The target is DUF3168 domain-containing protein.

Target sequence: MSDPAVVAKLLLARCESLSVGSPAMPVAMPDVSFTPPVDGKGKPKPYLRVSLFPNAPFWAALAVGRVDQGLLQVTVVWPKLKGNIKPIAAAGQVIAHFPKGLVLSEGATRVKISGDAWHGAPVPDDTETLIAVTIPWRAA

Starting binder, a minibinder of 65 residues: NHPQDEGLTPEEKEERLEMLFMILQVFENQLEYMIVGGVGTPKEIRLMRIQIKQAKQRIKNLKAQ

Modelled complex:
């Protein structure tokens, strides 16, 4: 069983290297102080938000063990009423940063992107359009 | 139909379904945690419900192929 702290470290470190947009969009890391970006006129700018979801036990088919797996989610947060082309393009860049088969490692711990990352339909809320990119992973 | 789900071999289809069921399980566990634990905002819960619906529809479409 992989060390959950090392797994989280590897996934979050990969997120820190995201370079989406020009100039690169800020990345809001889980449980880290973050000020949403604004332009010179104080209007909201787009950014990325990272979430780690709890590991799902995948041990029902195994007699004595389990395989660590879970989801990384990177959400494109875009100012509302700006159309969907640019936020969808940003989601595509996130997907490209986490290709299926990518291996992240530290010591004996290995985390693999276990499936094709995909984004959901844009979700409007009061001030923002959100596009969640879901990235499945396995630690083995 | 989801573009990533087109043209799969029977073996690839089984692997994709297993992955999608895992994704759905993680989403449903997270939704329950948000509601029962009182930690999710209404917006976060709404987004998770939308993602669950989308995952369920993707599974349904893939099974129907």
């Amino acid at each position: 069983m992989s060390d959950p702290a090392v797994v989280a470290k590897l996934l979050l470190a990969r997120c820190e290297s995201l370079s989406v947009g020009s100039p690169a969009m800020p990345v809001a890391m889980p449980d880290v102080s973050f000020t949403p970006p604004v332009d010179g006129k104080g209007k909201p700018k787009p950014y990325l938000r990272v979430s780690l979801f709890p590991n799902a036990p995948f041990w029902a088919a195994l007699a004595v063990g389990r395989v660590d797996q879970g989801l990384l989610q990177v959400t494109v947060v875009w100012p509302k009423l700006k159309g969907n082309i640019k936020p969808i393009a940003a989601a595509g860049q996130v997907i490209a940063h986490f290709p299926k088969g990518l291996v992240l490692s530290e010591g004996a711990t290995r985390v693999k992107i276990s499936g094709d990352a995909w984004h959901g339909a844009p979700v409007p809320d009061d001030t923002e359009t959100l596009i969640a990119v879901t990235i499945p992973w396995r630690a083995a | 139909n989801h573009p990533q789900d087109e043209g799969l071999t029977p073996e690839e289809k089984e692997e994709r379904l297993e992955m999608l069921f895992m994704i759905l399980q993680v989403f449903e566990n997270q939704l329950e945690y948000m509601i029962v634990g009182g930690v999710g905002t209404p917006k976060e819960i709404r987004l998770m419900r939308i993602q669950i619906k989308q995952a369920k529809q993707r599974i349904k479409n893939l099974k129907a192929q």

Structures and effects alike were computed, the effects from scores of the modelled interface, and nothing here was measured by experiment.

## Candidate 1: M19E

The first candidate carries one replacement in the starting design, which serves as the running best. M19 lies on the binder's helix 1 and packs against G115 and P136 of the target. M19E exchanges this flexible, apolar side chain for a shorter, negatively charged one. The replacement is predicted to be neutral, and the starting design remains the running best. E19 keeps the contact with P136 but loses the one with G115. Perhaps this position is open enough to accept a charge, so that little is gained or lost.

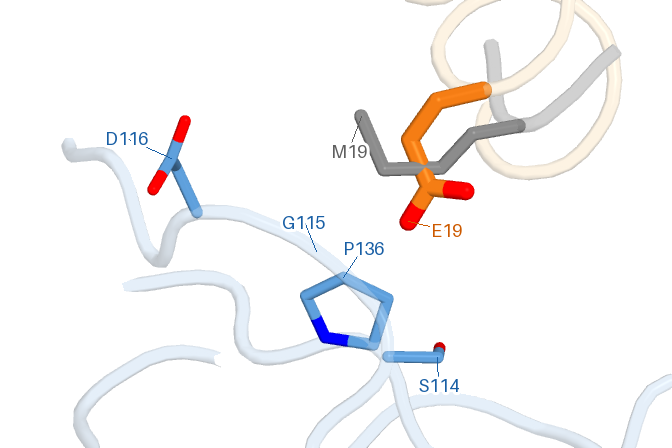
M19E, with the old side chain in gray, the new one in orange and the target's S114, G115, D116 and P136 in blue. These views use one predicted model apiece and draw its polar contacts as dashes; the text follows the consensus of the predictions, so the two can differ.

## Candidate 2: I23T

I23, one helical turn further along helix 1, packs on the target's L71 and W118. I23T puts a smaller, partly polar side chain in place of a fully apolar one. The replacement is predicted to be advantageous, and the design carrying it becomes the running best. T23 still reaches both L71 and W118, while the neighboring M22 adds a contact with G70. A smaller side chain may let its neighbors settle more closely on the target, though the contacts explain the gain only in part.

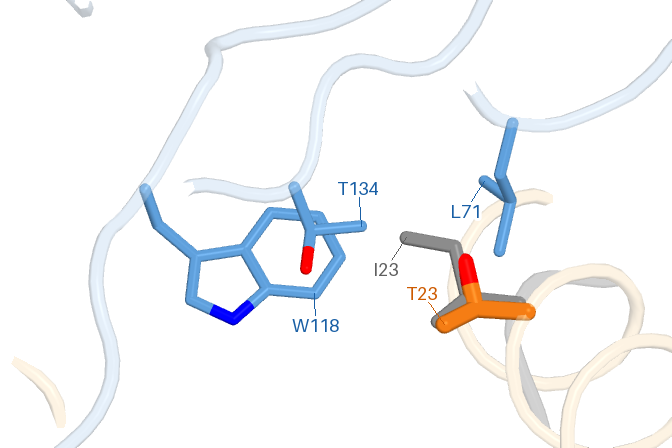
I23T beside the target's L71, W118 and T134.

## Candidate 3: Q25F/L47Y

Two replacements enter together. Q25, on helix 1, comes only marginally near the target's F58. L47, on helix 2, packs on V123 and L130. Both positions receive aromatic side chains. The pair is predicted to be tolerated without benefit, and the running best is unchanged. F25 makes only slight contact with A56 and P57. Y47 keeps V123 and L130, adds A132, and forms a hydrogen bond to the backbone of A132. Elsewhere, the binder's R58 gains W118 and M22 loses G70. The new contacts at position 47 suggest that an aromatic ring can be housed there, but they bring no predicted gain in this pairing.

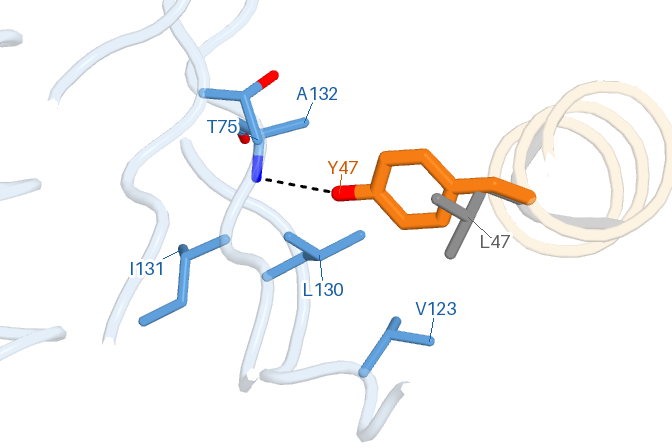
L47Y with the target's T75, V123, L130, I131 and A132.

## Candidate 4: F27M

F27 sits on the inward face of helix 1 and packs on the target's F53 and L71. F27M retains apolar character but removes the ring. The candidate is expected to bind about as well as the running best, which therefore stands. M27 still packs on L71 but no longer on F53, while Q54 on helix 2 picks up a contact with G120. Since methionine is also apolar and fairly large, it probably covers enough of the same surface to offset the lost contact.

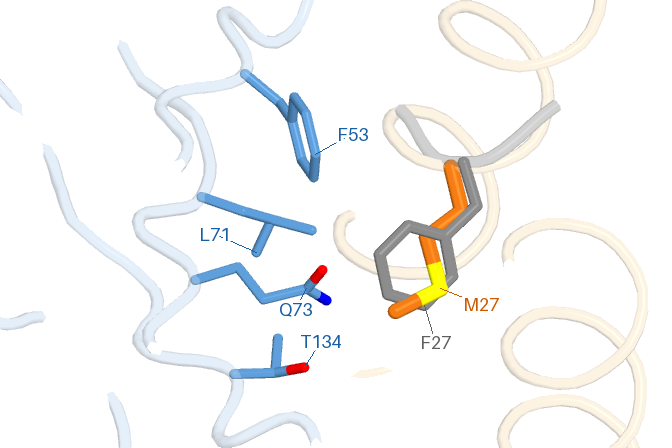
F27M near the target's F53, L71, Q73 and T134.

## Candidate 5: M22F/F27M

This candidate combines F27M with a second replacement one turn earlier on helix 1. M22 packs on the target's Q69, G70 and L71, and F27 on F53 and L71. Together the replacements move the aromatic ring from position 27 to position 22. The exchange is predicted to be neutral, and the running best does not change. F22 keeps Q69 and G70 and exchanges L71 for N55, whereas M27 keeps only L71. On helix 2, R46 gains a salt bridge with D125, but L47 loses its contact with V123. Both new side chains are apolar, which may be why the pair is tolerated.

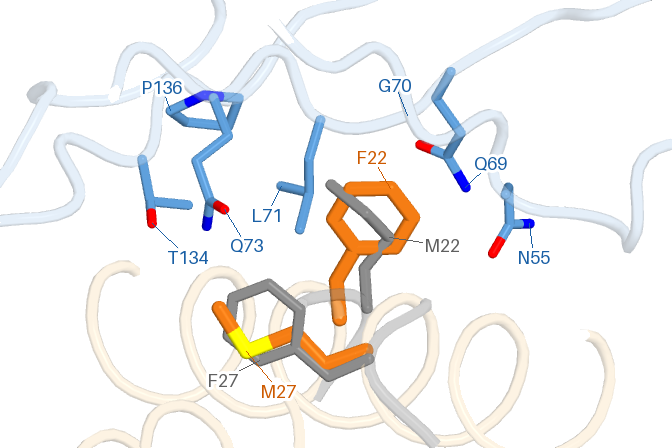
M22F/F27M and the target's N55, Q69, G70, L71, Q73, T134 and P136.

## Candidate 6: T23D

Position 23 is revisited. In the running best, T23 packs on the target's L71 and W118. T23D introduces a side chain of similar size that carries a negative charge. The replacement is predicted to be strongly damaging, and the running best keeps T23. D23 holds on to L71 and forms a hydrogen bond to W118, but M22 loses both G70 and L71. New contacts from H2, M19 and F27 do not compensate. The likely reason is the cost of burying a charge beside apolar L71, a cost that uncharged threonine avoids.

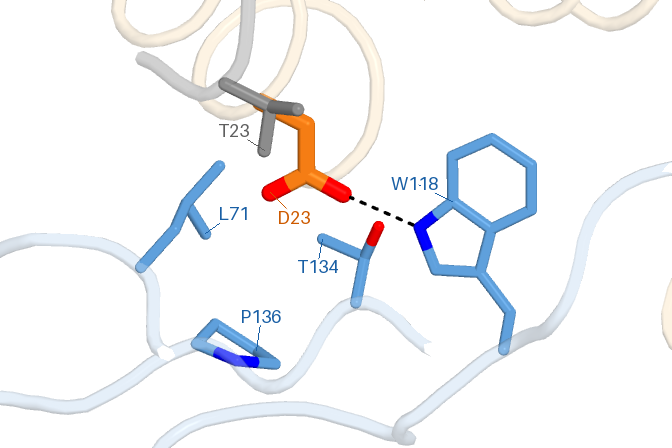
T23D among the target's L71, W118, T134 and P136.

## Candidate 7: R16P

R16, near the beginning of helix 1, forms a salt bridge with the target's D116. R16P removes the positive charge and places a proline within the helix. The candidate is expected to be a far weaker binder, and R16 is retained. P16 has no steady contact with the target. Q4 also loses its hydrogen bond to the backbone of A117, and M19 its contact with P136, while Q54, A55 and R58 on helix 2 gain contacts with G120 or W118. Loss of the ion pair probably matters, as may proline's known tendency to disturb a helix; this single replacement cannot separate the two.

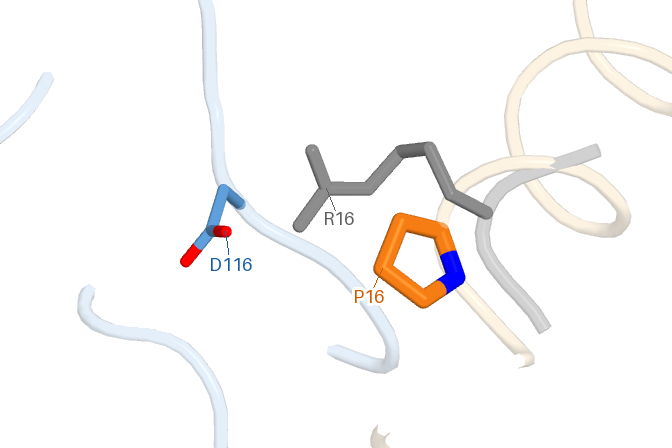
R16P opposite the target's D116.

## Candidate 8: M19F/M22H

Two methionines on helix 1 are replaced at once. M19 packs on the target's W118 and P136, and M22 on Q69, G70 and L71. Phenylalanine enters at position 19 and histidine at position 22. The pair is predicted to be severely damaging, and the running best remains in place. F19 preserves both contacts of M19. H22 gains a hydrogen bond to N55 and packs on N55 and Q69, but leaves G70 and L71. The K43 salt bridge with D125 is also lost, while R46 gains one with the same residue. The contacts point toward the more polar H22 as the likelier problem, although the two effects are not isolated.

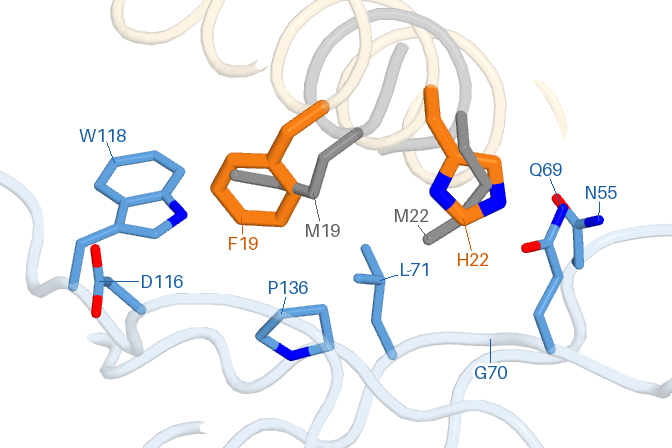
M19F/M22H with the target's N55, Q69, G70, L71, D116, W118 and P136.

## Candidate 9: Q54R

Q54 lies toward the end of helix 2, where it makes only slight contact with the target's G120 and A121. Q54R supplies a longer, positively charged side chain. The replacement is expected to enhance affinity, and the design with R54 becomes the running best. R54 packs on A121 and forms a hydrogen bond to its backbone, and H2 in the binder's opening loop gains W118. The longer arginine probably reaches a loop that glutamine only approaches.

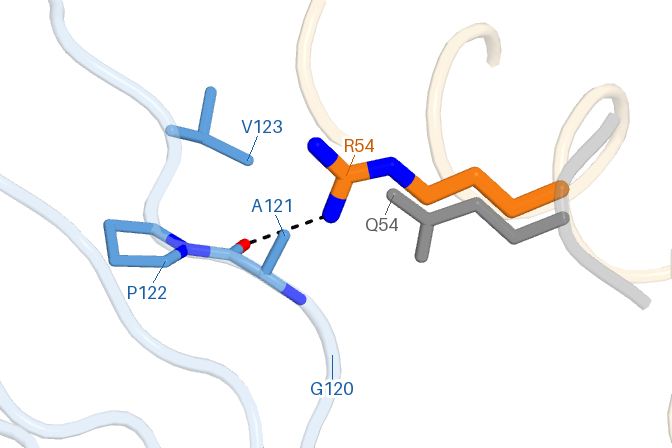
Q54R by the target's G120, A121, P122 and V123.

## Candidate 10: E15S/M22K

E15, on helix 1, passes close to the target's K100 without firm contact, while M22 packs on Q69, G70 and L71. E15S removes a negative charge and M22K introduces a positive one. This combination is predicted to be highly damaging, and neither replacement is carried forward. S15 has no steady contact, and K22 comes only marginally near Q69. M19 loses P136 and T23 loses W118. A charged lysine is probably a poor substitute for methionine beside L71, but the share due to E15S is unknown.

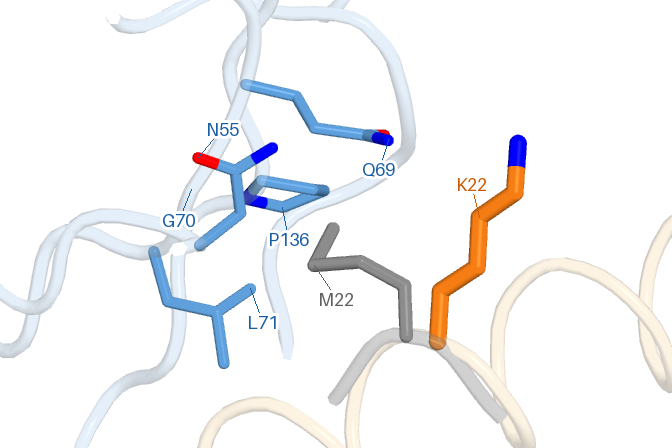
M22K near the target's N55, Q69, G70, L71 and P136.

## Candidate 11: Q30F

Q30, further along helix 1, packs on the target's F53. Q30F places a second aromatic ring against that phenylalanine. The candidate is expected to be a weaker binder than the running best, which retains Q30. F30 still packs on F53, and no other contact changes. The contacts therefore do not explain the loss; the added bulk may simply fit poorly.

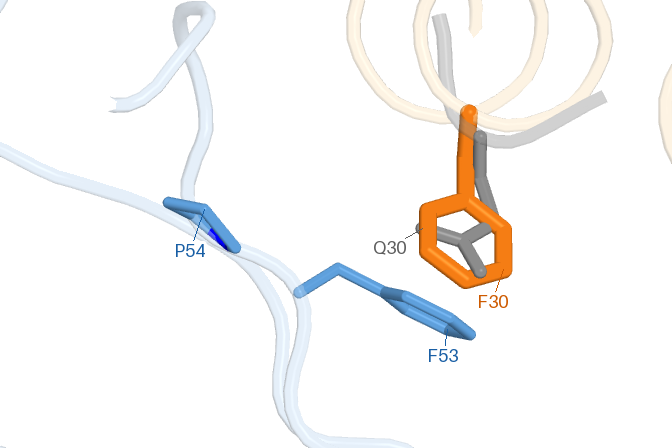
Q30F beside the target's F53 and P54.

## Candidate 12: Q30T/K43Y

Q30 again packs on the target's F53. K43, at the start of helix 2, packs on D125 and forms salt bridges with D125 and E128. Threonine replaces the first and tyrosine the second. The pair is predicted to be strongly damaging, so the running best persists. T30 retains F53, whereas Y43 packs on L130 and forms a hydrogen bond to the target's R49. R54 also gains a hydrogen bond to the backbone of P122. Loss of the lysine's charge opposite acidic residues is a plausible cause, though Q30T may contribute.

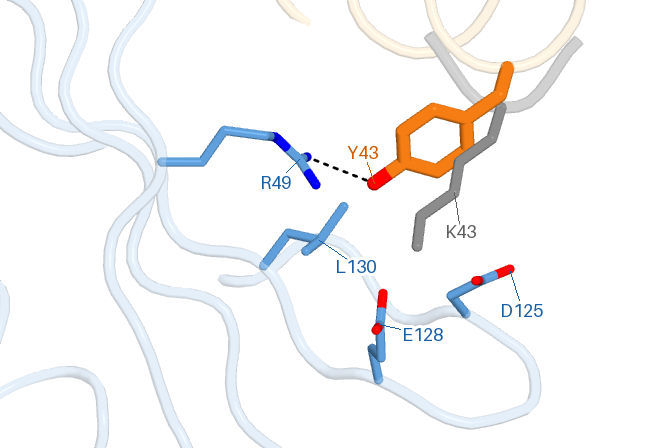
K43Y with the target's R49, D125, E128 and L130.

## Candidate 13: H2Y/L47F

H2, in the opening loop, packs on the target's W118, and L47, on helix 2, packs on V123. Both replacements introduce larger aromatic side chains. Together they are predicted to be advantageous, and both pass into the new running best. Y2 keeps W118, while F47 packs on T75, V123, L130 and A132. The K43 salt bridge shifts from E128 to D126. The broad apolar contact of F47 probably helps, but Y47 made similar contacts without a predicted gain, and the contribution of H2Y is not isolated.

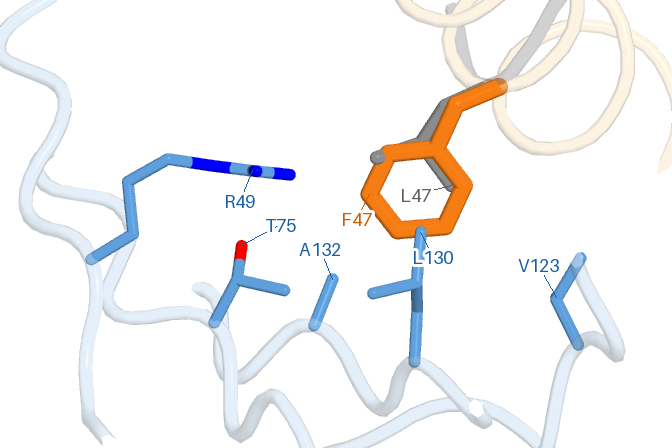
L47F and the target's R49, T75, V123, L130 and A132.

## Candidate 14: Q4R/R46W

Q4, in the opening loop, forms a hydrogen bond to the backbone of the target's A117. R46, on helix 2, forms one to the backbone of P124. Arginine enters at position 4 and tryptophan at position 46. The candidate is expected to show reduced affinity, and the running best keeps Q4 and R46. R4 has no steady contact; W46 packs on V123 and D125. The K43 salt bridge moves from D126 to E128. Both backbone hydrogen bonds disappear, which may outweigh the tryptophan's packing.

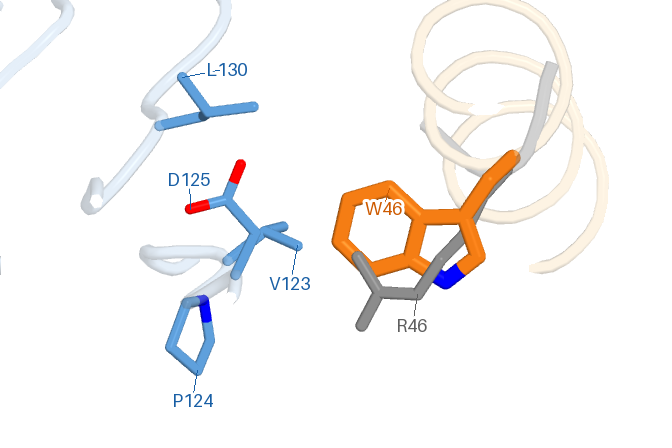
R46W among the target's V123, P124, D125 and L130.

## Candidate 15: Q4Y/K43Y

Here two polar side chains become tyrosines. Q4 forms a hydrogen bond to the backbone of the target's A117, and K43 packs on D125 and forms a salt bridge with D126. The pair is predicted to be damaging, and the running best stays unaltered. Y4 packs on W118 instead of bonding to A117. Y43 packs on D125 and L130 and forms a hydrogen bond to the target's R49. As tyrosine is normally uncharged, it cannot replace lysine's ion pair, a likely part of the cost.

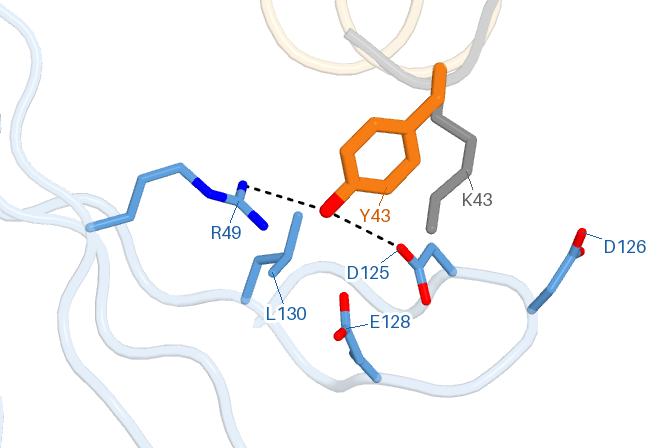
K43Y around the target's R49, D125, D126, E128 and L130.

## Candidate 16: E15Q

E15 passes near the target's K100 but makes little contact. E15Q keeps a similar size and removes the charge. The replacement is predicted to be tolerated, with no meaningful change, and the running best retains E15. Q15 has no steady contact with the target. Since E15 was barely engaged, its charge probably contributes little.

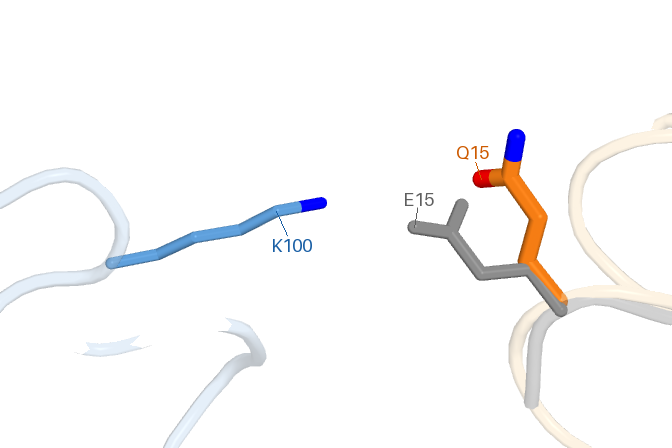
E15Q facing the target's K100.

## Candidate 17: Q4M/F27D

Q4 forms its hydrogen bond to the backbone of the target's A117, and F27 packs on F53 and L71. Q4M substitutes an apolar side chain, and F27D a small, charged one. The candidate is expected to be a much weaker binder, and the running best is preserved. M4 packs on D116 and W118, but D27 only grazes F53 and L71. R46 and Q51 lose their hydrogen bonds to P124 and Q73. Aspartate's charge is ill suited to the apolar surface covered by F27, although Q4M may share the cost.

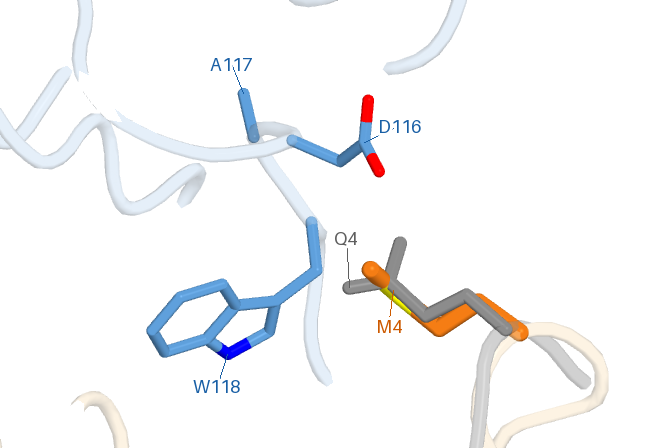
Q4M near the target's D116, A117 and W118.

## Candidate 18: F27W/M48E

F27 packs on the target's F53 and L71, and M48, on helix 2, also packs on F53. Tryptophan enlarges the first side chain, and glutamate gives the second a charge. The pair is predicted to be severely damaging, and neither replacement is adopted. W27 packs on F53, L71, W118 and T134, but E48 only skims F53. F47 loses T75, and Q51 loses its hydrogen bond to Q73. A charge beside F53 is a plausible liability, but the extra bulk of W27 could also be responsible.

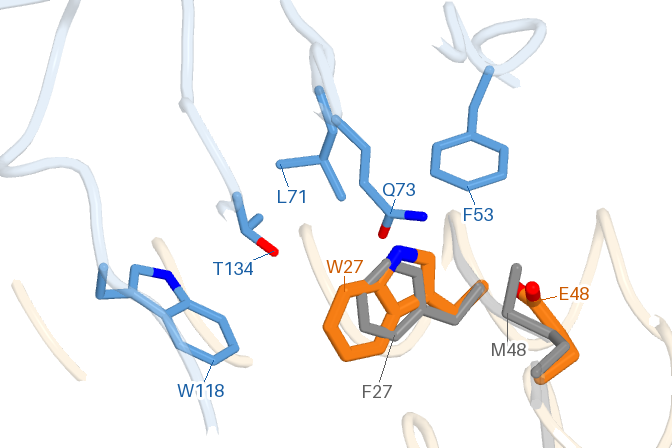
F27W/M48E with the target's F53, L71, Q73, W118 and T134.

## Candidate 19: Q30V/K43R

Q30 packs on the target's F53, while K43 packs on D125 and forms a salt bridge with D126. Valine makes position 30 apolar, and arginine preserves the positive charge at position 43. The pair is predicted to be neutral, and the running best does not change. V30 still packs on F53, and R43 packs on D126 and keeps the salt bridge. Retained charge probably accounts for the tolerance at position 43.

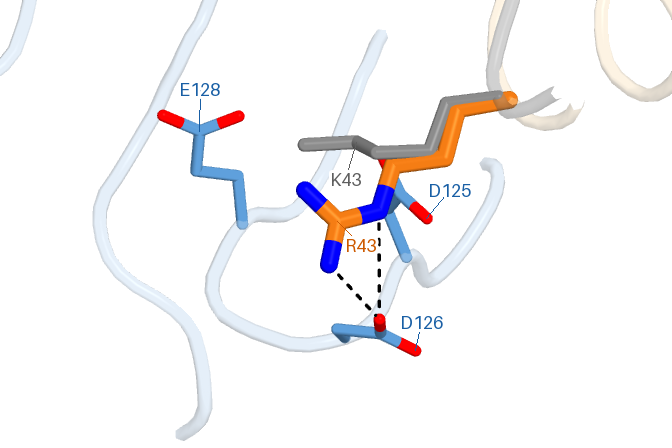
K43R opposite the target's D125, D126 and E128.

## Final design

The overall best is the design from candidate 13, which carries H2Y/I23T/L47F/Q54R relative to the start. It is expected to be a far stronger binder than the starting design, and its modelled interface is confident.

Final binder: NYPQDEGLTPEEKEERLEMLFMTLQVFENQLEYMIVGGVGTPKEIRFMRIQIKRAKQRIKNLKAQ

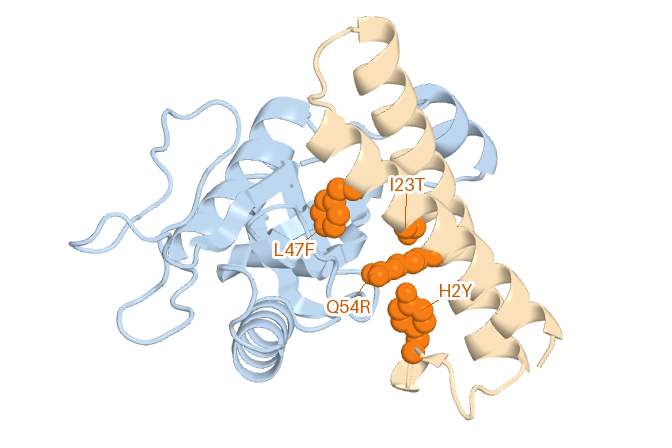
The whole final complex, with the target in pale blue, the binder in pale orange and the side chains that differ from the start as orange spheres.

## What the target favors

The predictions favor an apolar center on helix 1. M22 covers Q69, G70 and L71, and F27 covers F53 and L71. Methionine at 27, alone or with phenylalanine at 22, is tolerated; candidates with histidine or lysine at 22, or aspartate at 27, fare far worse, always with a second replacement present. Position 23 favors small, uncharged threonine over isoleucine and strongly disfavors aspartate. At position 30, phenylalanine is unfavorable even though it keeps its contact with F53.

Around this center, polar side chains matter. R16 pairs with D116, and proline there is strongly disfavored. K43 faces D125 and D126: arginine is tolerated in its pair, whereas both pairs containing tyrosine do worse. Q4 and R46 bond to the backbone of A117 and P124, and every candidate that replaces either is predicted to be weaker, though never through a single replacement. R54, which reaches A121, is favored on its own.

Position 47 accommodates an aromatic side chain against V123, L130 and A132. Phenylalanine there is favored together with Y2, which packs on W118, but the benefit cannot be divided between them. Overall, the predictions favor apolar side chains against F53 and L71, positive charge opposite the acidic residues, and side chains that can bond to the exposed loop backbone. They advise against charge in the apolar center and against assuming that added bulk or extra contacts will improve binding.